Side-chain requirements of a minibinder against a FeoA family protein

The only phenylalanine in the target, a FeoA family protein, sits on a loop at a site that also takes in strand and helical surfaces. Proteins of this family participate in bacterial ferrous iron uptake.

The target sequence is: MPLSMATPGIYRVKAINGGRTMLKRLTDMGLRIGSILQVVSINSFGPVIVQVNNTRLALGKGVAHRIIVEGAE

The starting design, a minibinder of 84 residues, is: GKLYLSFYNLSPDGKDYLRVRAVPLDDKTVRLVLRAAPAGKPEIELFVDVPKDATPAEIANAIVAKAKENGIEFNDYILVKTKD

Co-folded model of the target and the binder:
């Protein structure tokens, strides 16, 4: 499911439907296919807040929509 | 340690940009200095002041709102808030 539709929880990145620049920036921050991330909070009108390793990211809705995740144990 | 803020504009064509730096104003307030260039237009400089304890969501919303007031819309962005 798109990350923009996820509830708070732990997820694994399954796909990223973005161009090369988006993939490079996300990878530089530790977010790539196979990464484990924690959705910390969601907001109907704002960014998705995730934690990857020791870094918190505010992902704009456009970015979050392009990241496909699945639940992780 | 120091608190660092980074904002990445992920425009597909790379011609729009927004750069953000944080400047302490006082013990409670940080000024975000935005340098933004709409595609094909001159760079402008904008200021938005946020509390030092502002959340990543509050900071991201403030940046996007200020840019939008100046005709620059960002939906494809990442804001990073880290400790050092």
């Amino acid at each position: 499911m798109p990350l923009s539709m996820a509830t708070p929880g732990i997820y694994r990145v399954k796909a990223i439907n973005g161009g090369r620049t988006m993939l490079k920036r996300l990878t530089d921050m530790g977010l790539r296919i196979g990464s484990i991330l924690q959705v910390v909070s969601i907001n109907s009108f704002g960014p998705v807040i995730v934690q990857v390793n020791n870094t918190r990211l505010a992902l704009g809705k456009g970015v979050a929509h392009r990241i496909i995740v699945e639940g992780a144990e | 340690g120091k608190l660092y803020l980074s904002f990445y504009n992920l425009s597909p064509d790379g011609k729009d940009y927004l750069r953000v730096r944080a400047v302490p104003l006082d013990d409670k307030t940080v000024r975000l200095v935005l340098r933004a260039a709409p595609a094909g237009k001159p760079e402008i400089e904008l200021f938005v002041d946020v509390p030092k304890d502002a959340t990543p969501a509050e900071i991201a919303n403030a940046i996007v709102a200020k840019a939008k007031e100046n005709g620059i819309e960002f939906n494809d962005y990442i804001l990073v808030k880290t400790k050092d």

Besides that phenylalanine, F45, the target site includes a strand running from T55 to L59 and helices bearing M22, R25, L26, M29, V63 and R66. All structures and binding effects described here are computed rather than measured, and may be mistaken. Each candidate is made from the working design, the best one found up to that point, and every replacement is in the binder.

1. The first candidate carries T82->R in the binder's fifth strand. The starting design cannot be placed reliably on the target, so the threonine has no assignable partners. When the arginine is introduced, the predicted complex is tighter, and this becomes the working design. R82 only grazes target T55, a contact too slight to explain the gain by itself.

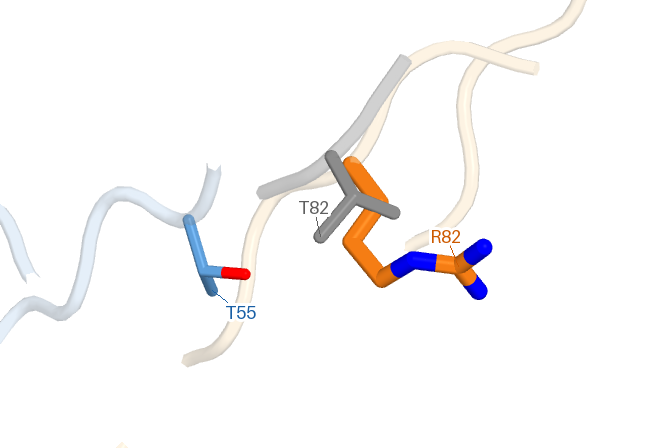
T82->R is shown with the old side chain in gray, the new one in orange and target T55 in blue. These views use one predicted model apiece and draw its polar contacts as dashes; the text follows the consensus of the predictions, so the two can differ.

2. L79->E alters a leucine of the same strand that lies against target A58 and shares a backbone hydrogen bond with it. The modelled interaction loses a great deal of strength against the working design, and leucine stays. No dependable binding arrangement remains. A charged side chain is probably a poor substitute for the leucine's nonpolar fit where the two strands pair.

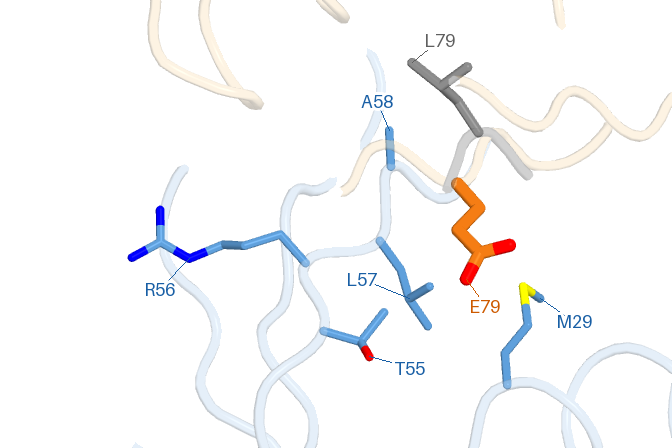
L79->E is shown with target M29 and the strand from T55 to A58.

3. P56->A falls in the binder's first helix, where the proline lightly brushes target I49, R56 and A58. Provided the alanine is present, the binder's hold is expected to tighten, and the replacement is carried forward. A56 makes the same faint contacts, so these do not account for the result. Removing the proline ring may let the helix settle more favorably.

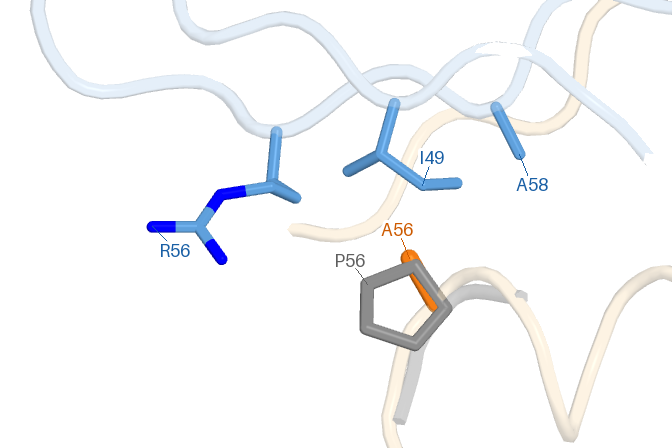
P56->A appears beside target I49, R56 and A58.

4. A57->Q lengthens the next helical residue, which rests on target I49. With the glutamine introduced, the predicted complex is about as tight as before, and alanine is retained. Q57 keeps the I49 contact and adds a hydrogen bond to target S41, while binder A56 settles against target R56. The new bond may only repay the cost of taking its polar groups out of water.

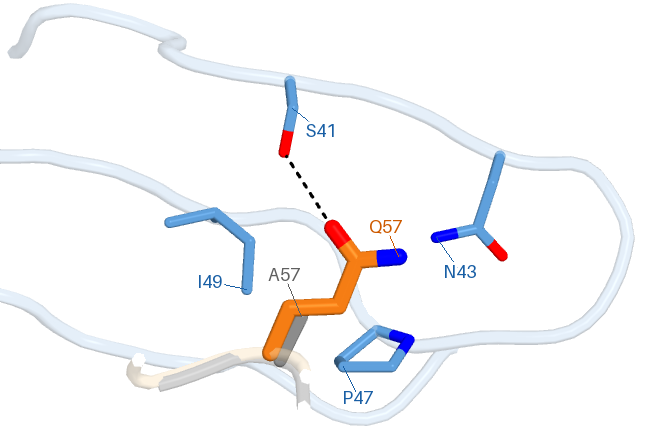
A57->Q is drawn with target S41, N43, P47 and I49.

5. I78->V shortens a fifth-strand residue that sits among the nonpolar target side chains L26, M29, L57, L59 and V63. This variant's computed interaction gains strength over the working design, which it succeeds. V78 gives up L26 but keeps the other partners, and binder L10 now reaches L26. The smaller side chain plausibly allows the neighboring parts of the binder to seat more closely.

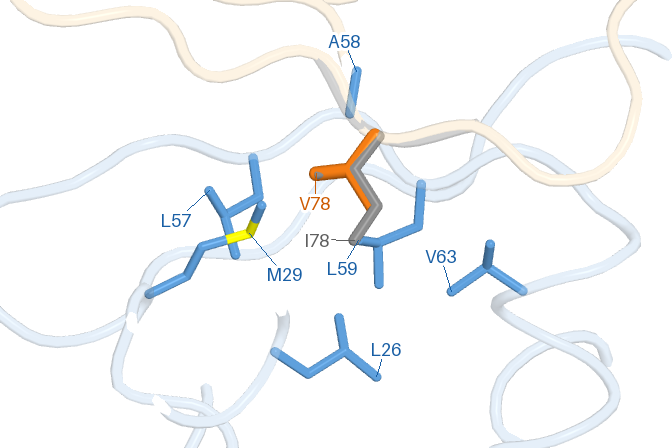
I78->V is shown among target L26, M29, L57, A58, L59 and V63.

6. L10->F puts an aromatic ring in a binder loop, where leucine contacts target M22, R25, L26 and V63. With phenylalanine present, the hold is predicted to loosen sharply, and the candidate is set aside. F10 picks up target T21 but loses L26, while binder Y77 gains target P47. The rigid ring seems unable to enter the space between the target's helices as leucine does.

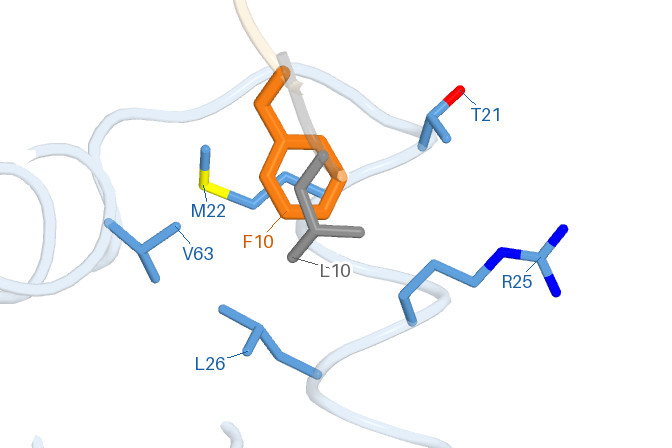
L10->F is shown facing target T21, M22, R25, L26 and V63.

7. A57->V again changes the helical alanine that lies on target I49. When valine is introduced, the modelled complex is far weaker, so A57 remains. The binder no longer takes up a reliable position. Since the larger glutamine is tolerated, size alone is an unlikely cause. Valine branches next to the backbone, which suits a helix poorly and may crowd the target surface.

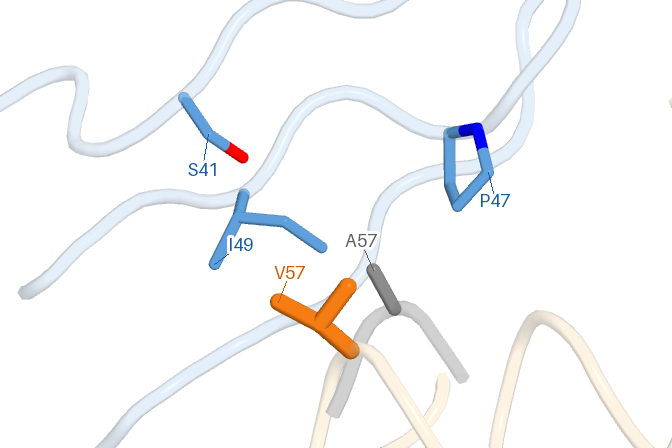
A57->V appears with target S41, P47 and I49.

8. V33->E places a charge in the binder's third strand, at a residue with no persistent target contact. The predicted interaction roughly keeps the strength of the working design, and the replacement is not adopted. E33 finds no lasting partner either, which is consistent with a position outside the interface.

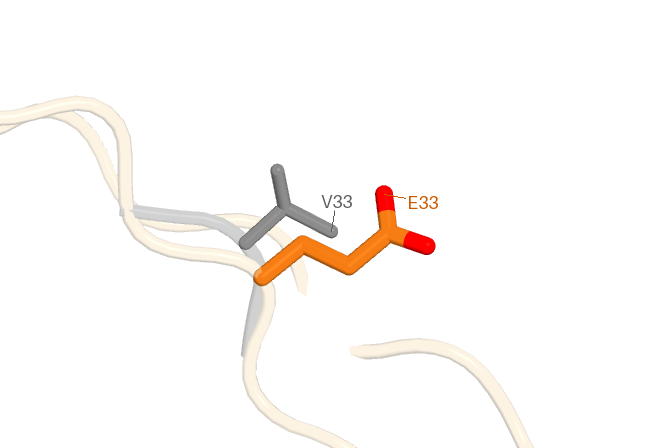
V33->E is shown with no target residue near enough to be drawn.

9. Y4->R and K81->T arrive together. Y4, in the binder's first strand, has no regular partner on the target, whereas K81, in the fifth, forms a backbone hydrogen bond with target R56. Provided both replacements are present, the hold is expected to tighten, and both enter the working design. R4 makes no lasting contact, while T81 keeps the backbone pairing and adds a hydrogen bond to the backbone of R56. That bond may help, but the effects of the two replacements cannot be separated.

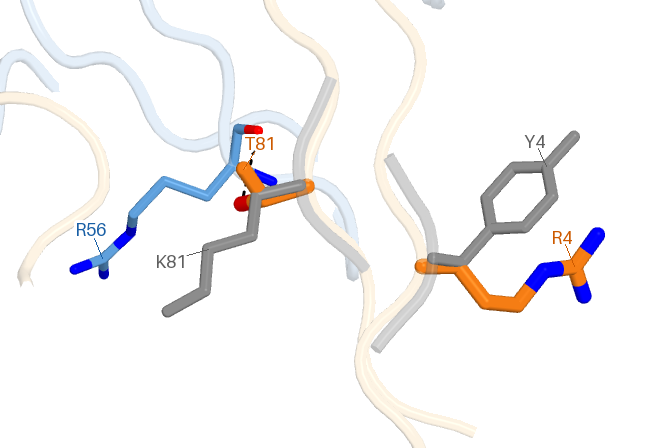
The candidate carrying K81->T and Y4->R is shown with target R56.

10. L10->F recurs in the updated working design, whose leucine still touches target M22, R25, L26 and V63. Once the ring is introduced, the predicted complex is weaker, and leucine is kept. F10 again trades target L26 for T21. The same exchange in two backgrounds suggests a local mismatch of shape.

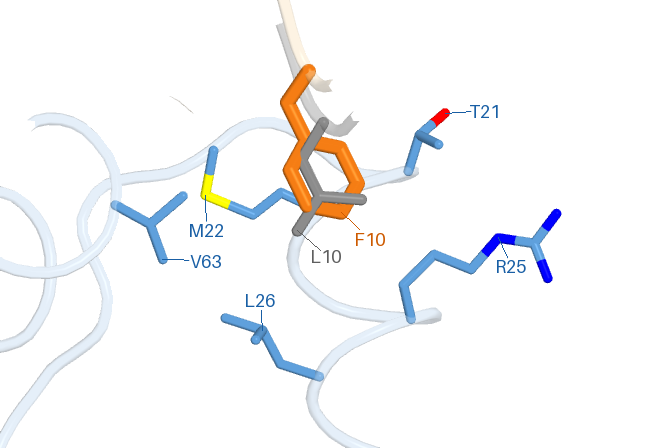
L10->F is drawn beside target T21, M22, R25, L26 and V63.

11. T81->Q exchanges the threonine that both pairs with target R56 and makes an additional hydrogen bond to its backbone. The computed interaction loses strength against the working design, and the candidate is dropped. Q81 retains only the bond between backbones. Its longer, flexible side chain apparently offers nothing in return for the lost contact.

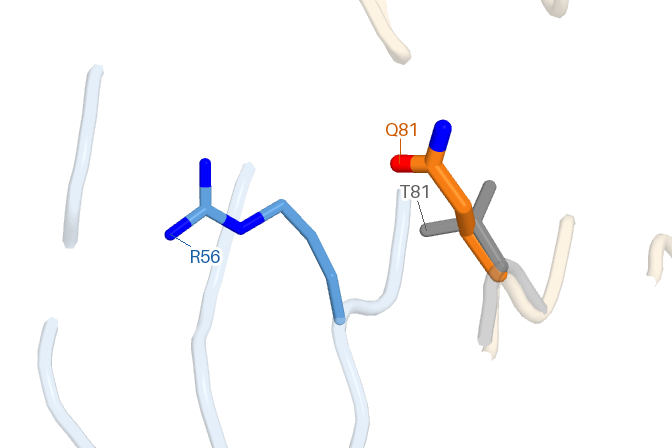
T81->Q is shown next to target R56.

12. L10->Y substitutes a phenol for the loop leucine lodged against target M22, R25, L26 and V63. With tyrosine in place, the hold is predicted to loosen greatly, and the working design is unchanged. Y10 lies on target T21, M22 and R25, having left both L26 and V63. Like phenylalanine, it appears too bulky and flat to reach the whole nonpolar patch.

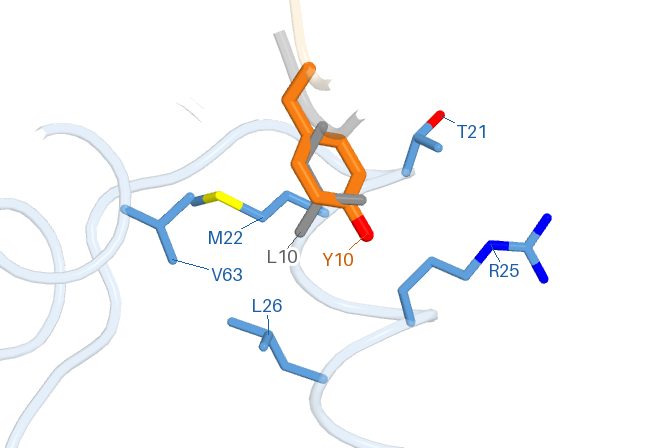
L10->Y appears with target T21, M22, R25, L26 and V63.

13. K83->R swaps one positive side chain for another in the fifth strand, where the lysine has no sustained contact with the target. When arginine is introduced, the modelled complex is essentially no different, and lysine stays. R83 also remains unengaged, so the target probably has little means of distinguishing them.

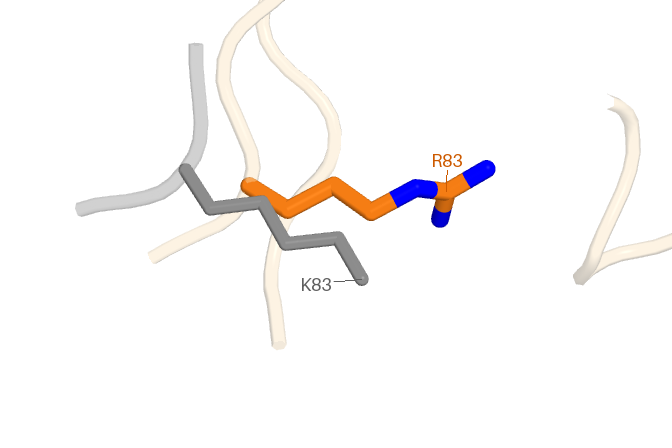
K83->R is shown without target residues, none being close enough to draw.

14. Y77->T removes an aromatic ring from the fifth strand, where tyrosine lies over target G60 and shares a backbone hydrogen bond with it. The predicted interaction falls far below that of the working design, so tyrosine is retained. The variant cannot be positioned with confidence. Glycine leaves its backbone exposed for a broad ring to cover, and threonine is probably too short to do this.

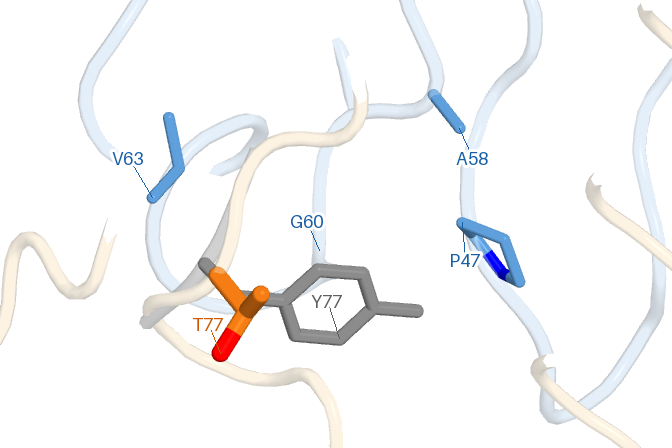
Y77->T is drawn with target P47, A58, G60 and V63.

15. L10->Q brings a polar side chain of similar size to the leucine's place against target M22, R25, L26 and V63. If glutamine is present, the hold is expected to loosen severely, and it is not carried forward. Q10 merely skims M22 and R25, although binder Y77 gains a contact with target P47. Together with the aromatic variants, this suggests that position 10 needs both nonpolar character and a leucine-like shape.

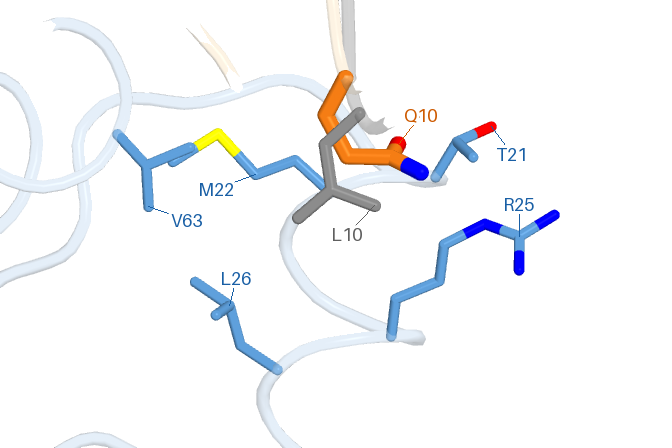
L10->Q is shown opposite target T21, M22, R25, L26 and V63.

16. Y77->V puts a small nonpolar residue in place of the tyrosine that covers target G60 and pairs with its backbone. When valine is introduced, the computed complex is much weaker, and Y77 stays. As with threonine, no trustworthy bound arrangement emerges. Both residues generally suit strands, so the missing ring is a likelier cause than a loss of strand preference.

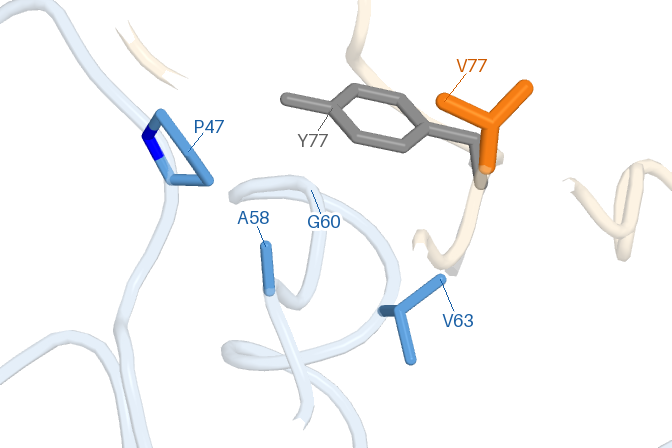
Y77->V appears beside target P47, A58, G60 and V63.

17. T81->Y enlarges the threonine whose main chain and side chain both bond to the backbone of target R56. The predicted interaction gains strength over the working design, and tyrosine is adopted. Y81 preserves the backbone pairing and exchanges the extra hydrogen bond for packing against R56. Aromatic rings associate well with arginine, and this broader contact may be worth more than the bond it displaces.

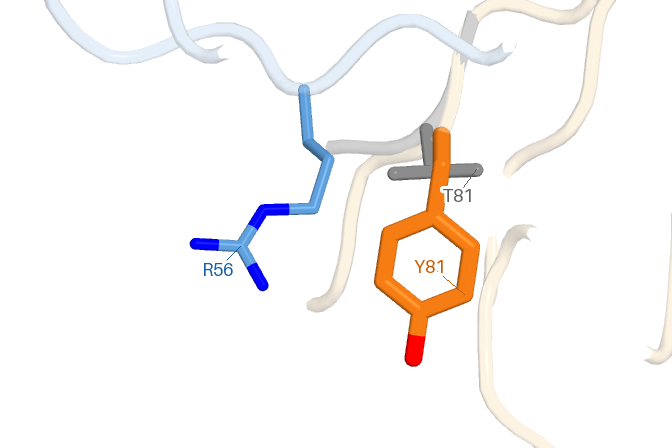
T81->Y is drawn alongside target R56.

18. L79->F enlarges the leucine that rests on target A58 and pairs with its backbone. With phenylalanine present, the hold is predicted to loosen greatly, and leucine is kept. F79 maintains both interactions with A58, but binder L10 loses target V63. The local contacts do not explain so large an effect, though the ring may shift the binder enough to disturb packing elsewhere.

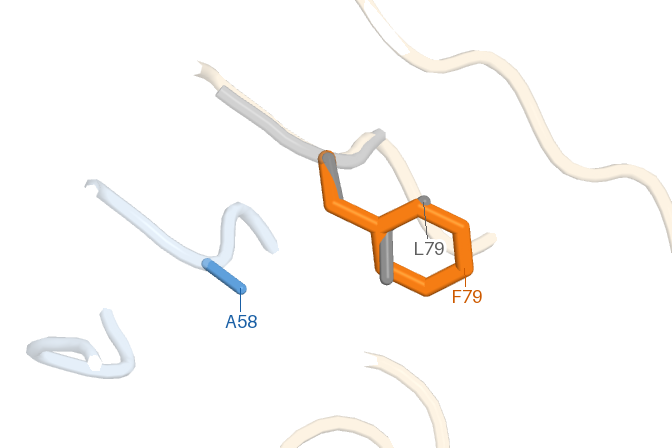
L79->F is shown with target A58.

The best design overall is candidate 17, which differs from the start by Y4->R, P56->A, I78->V, K81->Y and T82->R. It is predicted to bind far better than the starting design, and its interface is modelled with confidence.

Its sequence is: GKLRLSFYNLSPDGKDYLRVRAVPLDDKTVRLVLRAAPAGKPEIELFVDVPKDATAAEIANAIVAKAKENGIEFNDYVLVYRKD

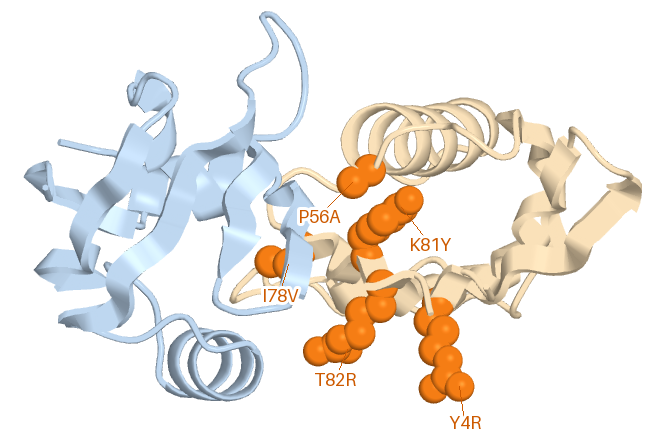
The whole final complex is shown with the target in pale blue, the binder in pale orange and the side chains that differ from the start as orange spheres.

The predictions favor a binder that lays a strand along the target's own, with the backbones of binder residues 75, 77, 79 and 81 bonded to target G62, G60, A58 and R56, respectively. Along that strand they prefer tyrosine at 77, leucine at 79 and a side chain at 81 that engages R56, tyrosine being the best of those tried. On the strand's other face, binder V78 and V80 meet the nonpolar surface around target M29 and L57, with valine preferred to isoleucine at 78. Arginine is favored over threonine at 82, where it forms a hydrogen bond to target T55 in the final model.

Away from the strand, the predictions favor leucine at binder position 10, against target M22, R25, L26 and V63, while alanines suffice at 56 and 57, against target R56 and I49. The final model also places binder Y8 on target M29, and binder P12 and D76 against target R66, the aspartate in a salt bridge, although none of these is varied. The choices to avoid are aromatic or polar residues at 10, valine at 57, small branched residues at 77, and either a negative charge or a ring at 79. Across this site, a side chain that fits its patch appears to count for more than one that simply adds bulk or contacts.